Designing a small binder for a pyridoxamine 5'-phosphate oxidase family protein

The chemical problem at this site is how to cover greasy and polar surfaces together. Our target, a pyridoxamine 5'-phosphate oxidase family protein from Flavobacteriaceae, presents a helix that mixes hydrophobic side chains with lysines, beside strands bearing hydroxyl groups. A 64-residue minibinder has to bury the former while satisfying the latter.

The target sequence: MSEKIVKEEYLKILRSNYIARLAYVANNTPYIVPITYYYNEKENIIISYSNEGHKINAMRLNNSVSIQIDEIDSLDQWKTLLLIGEFEELNGSEAKMYLHSFAKNVKMILAEKESKKPEVINSFSNKVNSGSIPIVYRIKIQDFFGRKQSK

The starting binder: MIRIIIDPESIDALEDLVDRLARDDNVEVQVQQLYEDEDGNLSVRIRYRKNGVDYEVIFRFPRR

The two are predicted to dock like this:
Amino acid sequence: MSEKIVKEEYLKILRSNYIARLAYVANNTPYIVPITYYYNEKENIIISYSNEGHKINAMRLNNSVSIQIDEIDSLDQWKTLLLIGEFEELNGSEAKMYLHSFAKNVKMILAEKESKKPEVINSFSNKVNSGSIPIVYRIKIQDFFGRKQSK
Amino acid sequence: MIRIIIDPESIDALEDLVDRLARDDNVEVQVQQLYEDEDGNLSVRIRYRKNGVDYEVIFRFPRR
């Protein structure tokens, strides 16, 4: 049976991953999209980027979001984490303040992580228009819920 | 946009770039992303603007 995860384990999941599913609401409809992210533990925030579009416009109007992060090895072996938080746009100077945290997170992932299957994130992150202005944003984490199953 | 692809032997090249960008008052960061490329390599993308010019640096870290 699955069981709750505790805060230390929640931190490990956040630090060890770079792909998540972001949920947002637009016109009373929930949408879920994949994102790449990194976790800043000092401030307890998720940082990501996006092109302008439906997601960003929706989050500007309603900043309540949730994020799902999964570590799935098999039907009997998995961990899942749901985060509740608030969206906030960053300017390029604010984003720069997180560069050292970003590099540290990458270092940890490269040292410890086996590859994951390719996901839509690569095509999503590779859709770069020269006329597009990228938006860097953070999610301030307000609460979390986690479950795991170990057999 | 000036695009640079780097195949580093270690994380040091990324850390060096990050140090330089973080100290530069004329730099605005647009993208800082870890992702998996089409070849299965873990890759880092940093896009920034300096003096009106956009730069994109991609570090490719090979899988075993």
């Amino acid at each position: 049976m699955s069981e709750k995860i505790v805060k230390e384990e929640y931190l490990k999941i956040l630090r060890s991953n770079y792909i998540a599913r972001l949920a947002y609401v637009a016109n009373n409809t929930p949408y879920i999209v994949p994102i790449t992210y990194y976790y800043n533990e000092k401030e307890n925030i998720i940082i990501s980027y996006s092109n302008e579009g439906h997601k960003i416009n929706a989050m500007r109007l309603n900043n309540s979001v949730s994020i799902q992060i999964d570590e799935i090895d098999s039907l009997d072996q998995w961990k899942t984490l749901l985060l509740i938080g608030e969206f906030e746009e960053l300017n390029g100077s604010e984003a720069k303040m997180y560069l050292h945290s970003f590099a540290k997170n990458v270092k940890m992932i490269l040292a410890e992580k086996e590859s994951k299957k390719p996901e839509v994130i690569n095509s999503f992150s590779n859709k770069v228009n020269s006329g597009s202005i990228p938006i860097v944003y953070r999610i301030k984490i307000q609460d979390f819920f986690g479950r795991k199953q170990s057999k | 946009m000036i695009r640079i692809i780097i195949d580093p032997e270690s994380i040091d090249a990324l850390e060096d770039l990050v140090d330089r960008l973080a100290r530069d008052d004329n730099v605005e960061v647009q993208v800082q992303q870890l992702y998996e490329d089409e070849d299965g390599n873990l890759s880092v993308r940093i896009r920034y603007r300096k003096n009106g010019v956009d730069y994109e640096v991609i570090f490719r870290f090979p899988r075993r």

Every structure and outcome here comes from computation, with nothing measured at the bench. Each step changes the reference, our best design so far, and the changes are always in the binder.

1. We begin with L14F and R63W. Helix residue L14 lies against target A103 and V106, while loop residue R63 grazes target E114 and K116. With these changes, the predicted hold on the target loosens, and the reference stays. F14 finds only the same partners. W63 hydrogen-bonds to the backbone of target E114, but binder R64 loses its salt bridge there and binder L21 leaves target L99. The added bulk may disturb the fit.

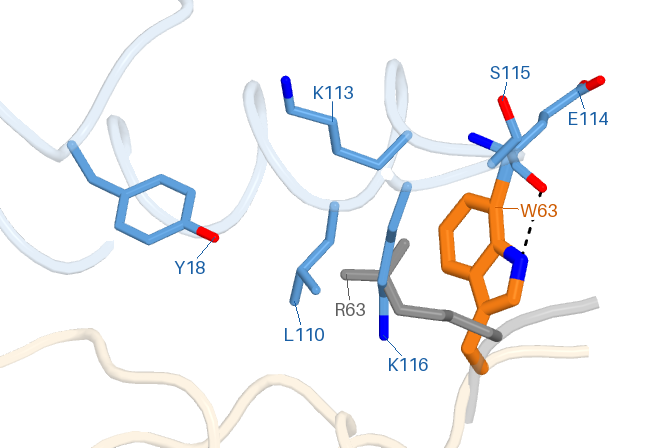
R63W near target E114, S115 and K116, with the old side chain gray, the new one orange and target residues blue. Each close-up shows one of several predicted models, with close polar atoms joined by dashes; a bond that most other predictions lack is treated as absent in the text.

2. Next come Q30Y and E36R, in the second strand. Q30 rests on target P134, and E36 skims target Y18 and P118. Given this pair, the model expects improved binding, and it becomes the reference. Y30 covers target I133 as well as P134, and R36 hydrogen-bonds to target Y18. An aromatic ring plausibly suits that nonpolar loop patch, though either change could be responsible.

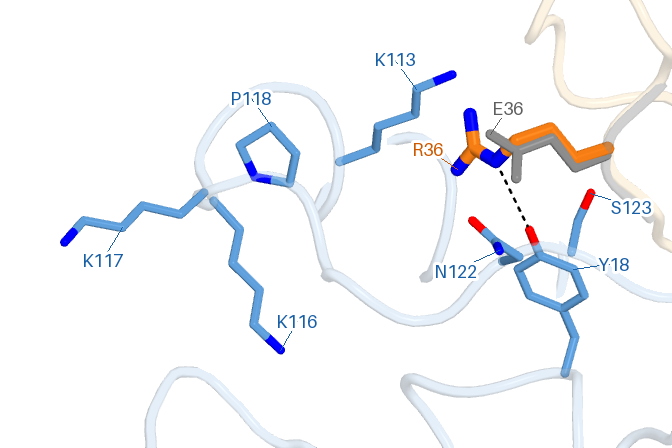
E36R near target Y18, K113 and P118.

3. Now we try V18L and L42Y. Helix residue V18 meets target L99, H100 and A103; strand residue L42 meets target Y18, L110 and K113. In predicted binding, this is a setback, and we keep neither. L18 trades target H100 for F102, Y42 adds target I109, and binder L21 loses target L99. Larger side chains may crowd an already filled surface.

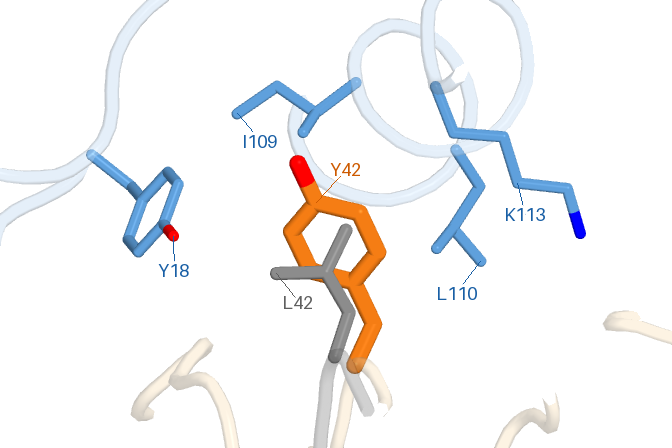
L42Y beside target Y18, I109, L110 and K113.

4. E9K and R47E each reverse a charge. Loop residue E9 has no lasting target contact, and strand residue R47 leans on target V128. The computed verdict is stabilizing for binding, so both enter the reference. K9 stays clear of the target, E47 just brushes target P134, and binder R45 gains a hydrogen bond to target Y49. Removing the arginine may let the sheet settle, but the contacts explain little.

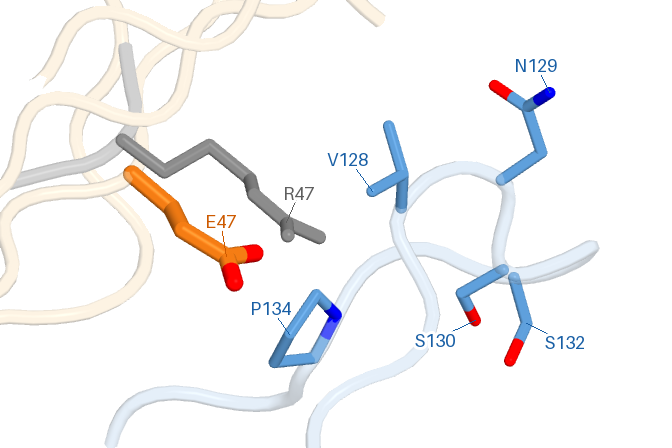
R47E near target V128, S132 and P134.

5. We pair V18L with R36P. V18 sits against target L99, H100 and A103, and R36 now touches target P118. The modelled hold is essentially unchanged, so the reference stands. L18 again reaches target F102, and P36 rests on target Y18. Leucine seems tolerable here, which casts suspicion on L42Y in step 3.

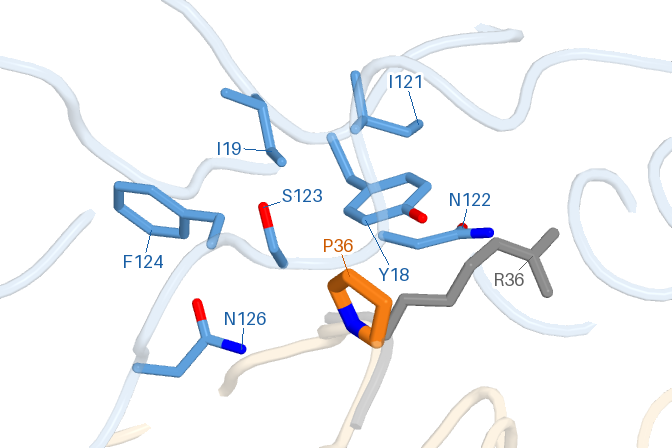
R36P near target Y18, I121 and N122.

6. L34Y and L42F put rings on neighboring strands. L34 contacts target Y18, V106 and I109, and L42 contacts target Y18 and L110. The model expects diminished binding, and both are dropped. Y34 hydrogen-bonds to the backbone of target Y37, and F42 exchanges target Y18 for I109. However, binder Q33 loses its hydrogen bond to target T36. The rings may displace the strand from its existing partners.

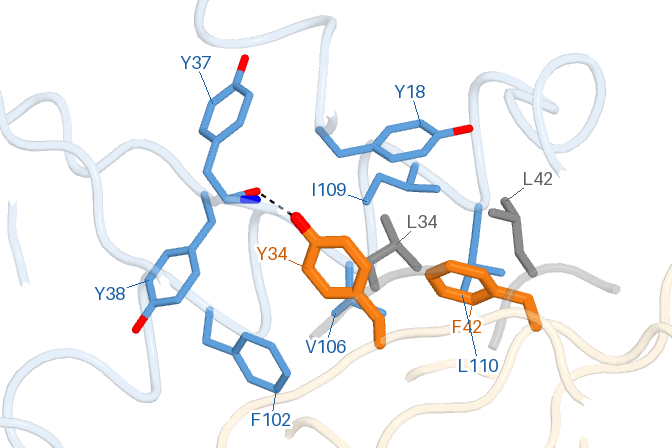
L34Y and L42F among target Y18, Y37, F102, I109 and L110.

7. Consider E28L and V44W, both in the sheet. E28 lies over target G92, and V44 nestles against target F102 and V106. For predicted binding, this is a large loss, and the reference remains. The model cannot place the binder reliably, so we have no new contacts to read. Tryptophan is probably too big for the valine's space, though E28L may contribute.

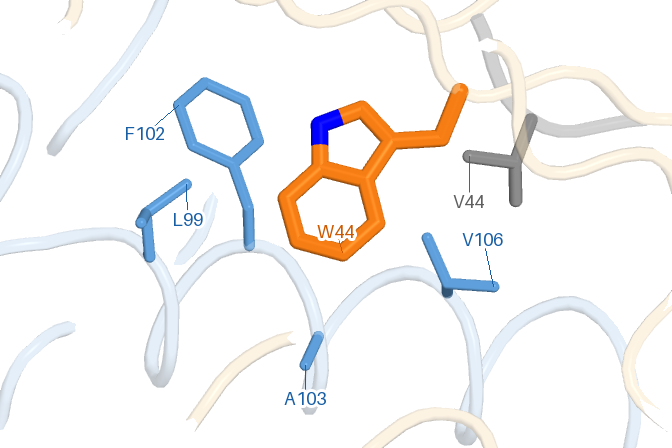
V44W with target L99, F102, A103 and V106.

8. We turn to I11D and Q32F. Helix residue I11 touches target V106 and K107. Strand residue Q32 hydrogen-bonds to target Y38 and the A95 backbone, and lies against target L99 and F102. The computed verdict is neutral, and neither is adopted. D11 hardly reaches target K107, while F32 fits among target I47, A95, Y98, L99 and F102. Extra nonpolar burial may offset the lost interactions.

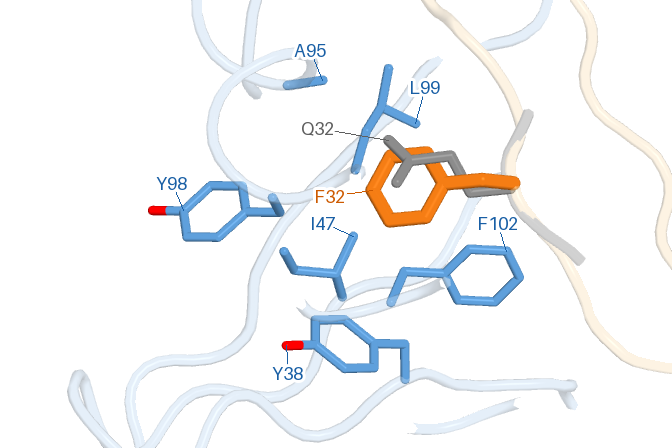
Q32F among target Y38, I47, A95, Y98, L99 and F102.

9. Next are A22V and Y35F. Helix residue A22 only grazes target K96, L99 and H100, and strand residue Y35 rests on target F124. The predicted hold tightens, giving us a new reference. V22 sits firmly against target L99 and H100, whereas F35 merely skims target Y18 and N126. Valine plausibly fills a gap between the helices, although it is not tested alone.

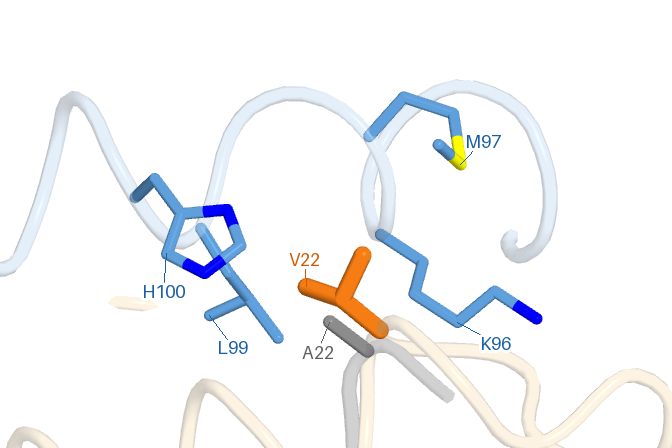
A22V facing target K96, L99 and H100.

10. Now take R3E and Y30Q. R3, in the first strand, has no lasting target contact; Y30 covers target G92 and I133. The model expects greatly diminished binding, so we discard both. The binder shifts, with E3 pairing backbone to backbone with target N122, and Q30 touching target I133 and P134. Together with step 2, this suggests the tyrosine matters, though the charge reversal could also drive the shift.

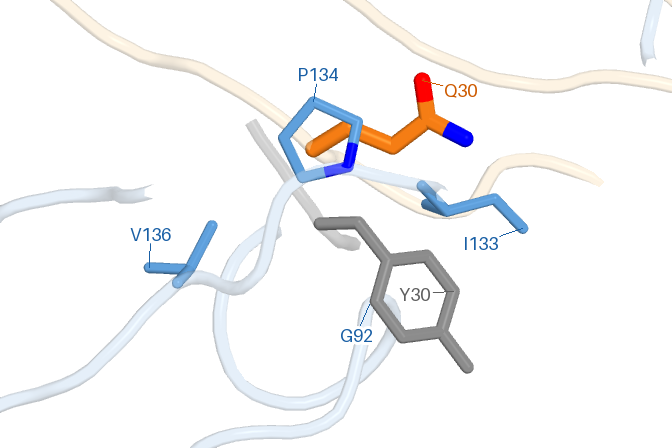
Y30Q near target G92, I133 and P134.

11. N41Y and E47R both lie in the third strand. N41 makes no steady contact, and E47 brushes target P134. Predicted binding falls behind the reference, which we retain. Y41 finds no partner, and R47 returns to target V128. This mirrors step 4 and points toward glutamate at 47, perhaps because the target's nearby lysine K127 disfavors another positive charge.

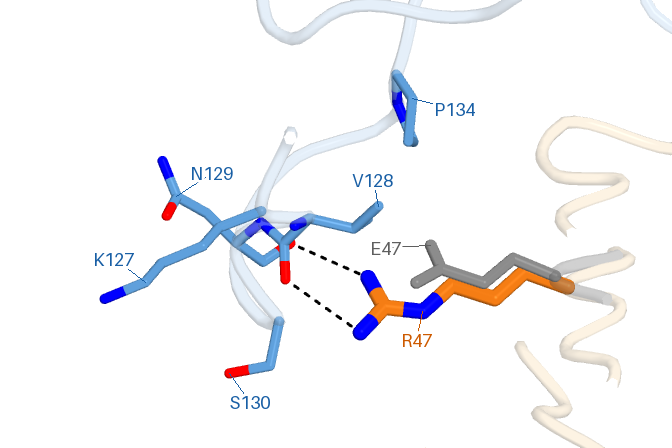
E47R near target K127, V128 and P134.

12. We try R45I and F61M. R45 lightly touches target Y49 and S125, and F61, in the fourth strand, rests on target L110. The computed verdict is strongly destabilizing, and neither is kept. I45 scarcely reaches target F102, and M61 meets target V106 and L110. Meanwhile binder Q33 loses its bond to target T36, and binder L42 leaves target Y18. The original residues may brace the sheet.

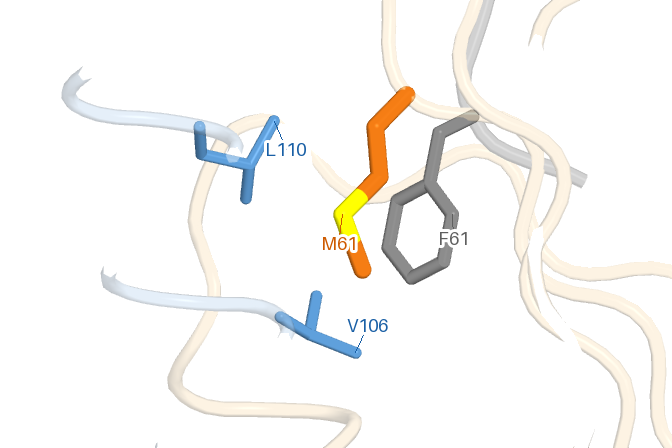
F61M beside target V106 and L110.

13. A13P in the helix and V53I in the fourth strand replace residues without steady target contacts. The modelled hold stays about the same, as does our reference. Neither newcomer engages the target, which probably explains the indifference, even though proline usually strains a helix.

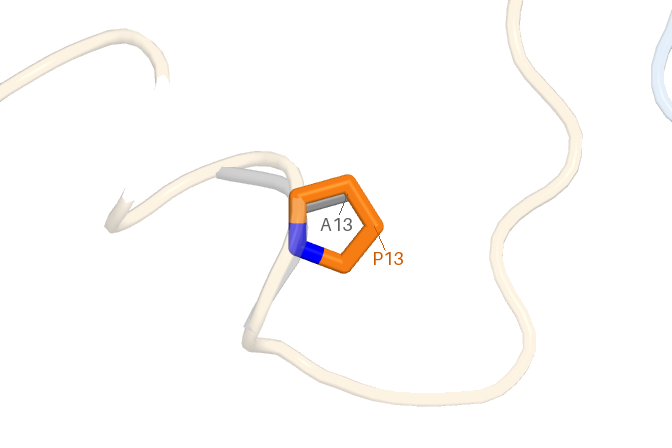
A13P, with the old binder laid onto the new pose and no target residue close enough to draw.

14. Here are Q32L and R36V. Q32 bonds to target Y38 and the A95 backbone, and R36 sits near the like charge of target K113. The model expects much weaker binding, and we set both aside. L32 touches target Y98, L99 and F102 without hydrogen bonds, and V36 meets target Y18. Since proline was tolerated at 36, suspicion falls on leucine, which may bury too little to compensate as phenylalanine seemingly did.

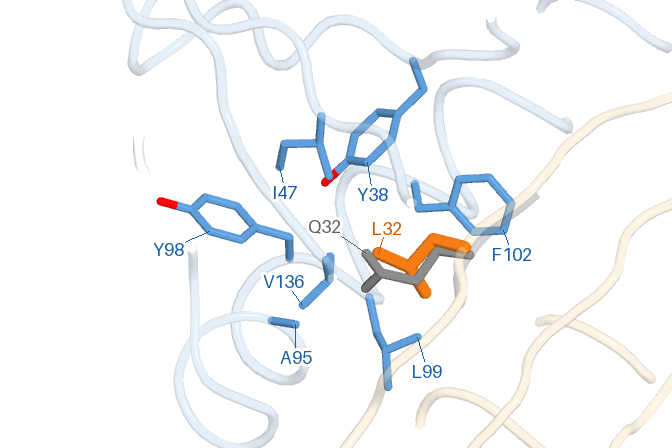
Q32L among target Y38, A95, Y98, L99 and F102.

15. We combine F35Y with I46Q. F35 skims target Y18 and N126, and strand residue I46 contacts target F102. In predicted binding, this is neither gain nor loss, so the reference holds. Y35 remains peripheral, and Q46 still meets target F102. Binder R45 bonds to target Y49 while binder Q32 loses its hydrogen bonds, so those alone seem dispensable. The result also hints that A22V drove step 9.

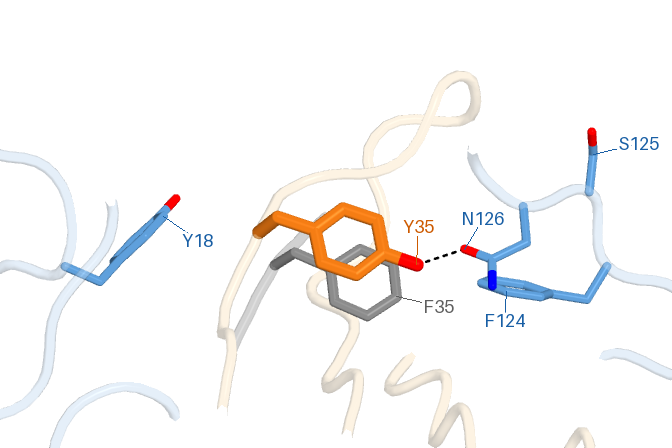
F35Y near target Y18, F124 and N126.

16. Now for V18M and V29M. V18 touches target L99 and H100. V29 lies against target K96 and L99 and makes a backbone hydrogen bond with target G92. The computed verdict is severely destabilizing, and both are rejected. M29 preserves those contacts, but M18 loses target H100 and binder L21 loses target L99. Long, flexible methionines may fit around that leucine less well than compact, branched residues.

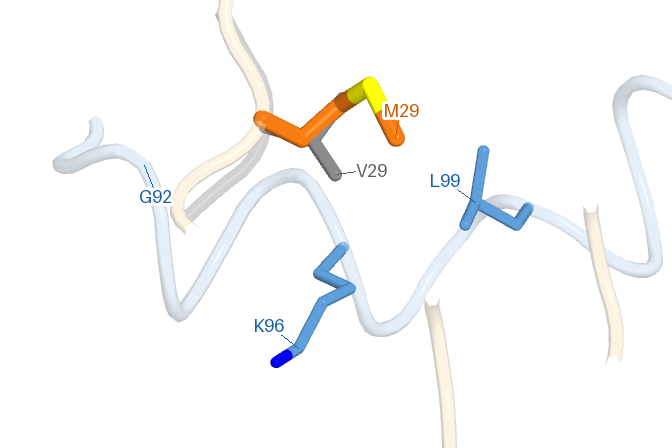
V29M beside target G92, K96 and L99.

The best design comes from step 9 and carries E9K, A22V, Q30Y, Y35F, E36R and R47E. Its interface is confidently modelled, and its predicted binding is far better than the start's.

The final binder: MIRIIIDPKSIDALEDLVDRLVRDDNVEVYVQQLFRDEDGNLSVRIEYRKNGVDYEVIFRFPRR

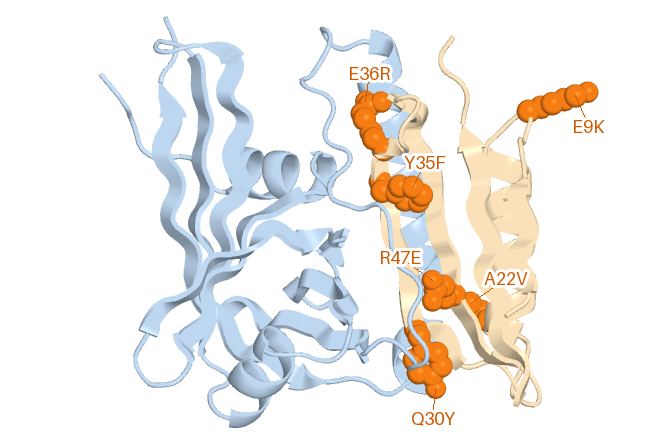
The final complex, with the target pale blue, the binder pale orange and side chains that differ from the start as orange spheres.

So what does this target want? Remembering that changes came in pairs, the predictions favor compact aliphatic residues along the target's helix: binder V18, L21, V22 and V29 around target L99, and binder L14, L34, L42 and V44 along the stretch from target F102 to L110. They favor rings at binder 30 and 61, against target I133 and L110, and glutamate over arginine at binder 47.

Polar partners complete the modelled interface. Binder E15 pairs with target K107, binder D19 with target H100, and binder Q33 with target T36 and Y49, while the binder's backbone engages target G92 and K96. Binder 32 appears to suit glutamine or phenylalanine better than leucine. The predictions argue against rings at binder 14, 34, 42 and 44, and against methionines around target L99: filling a small gap looks more promising than enlarging a residue that already fits.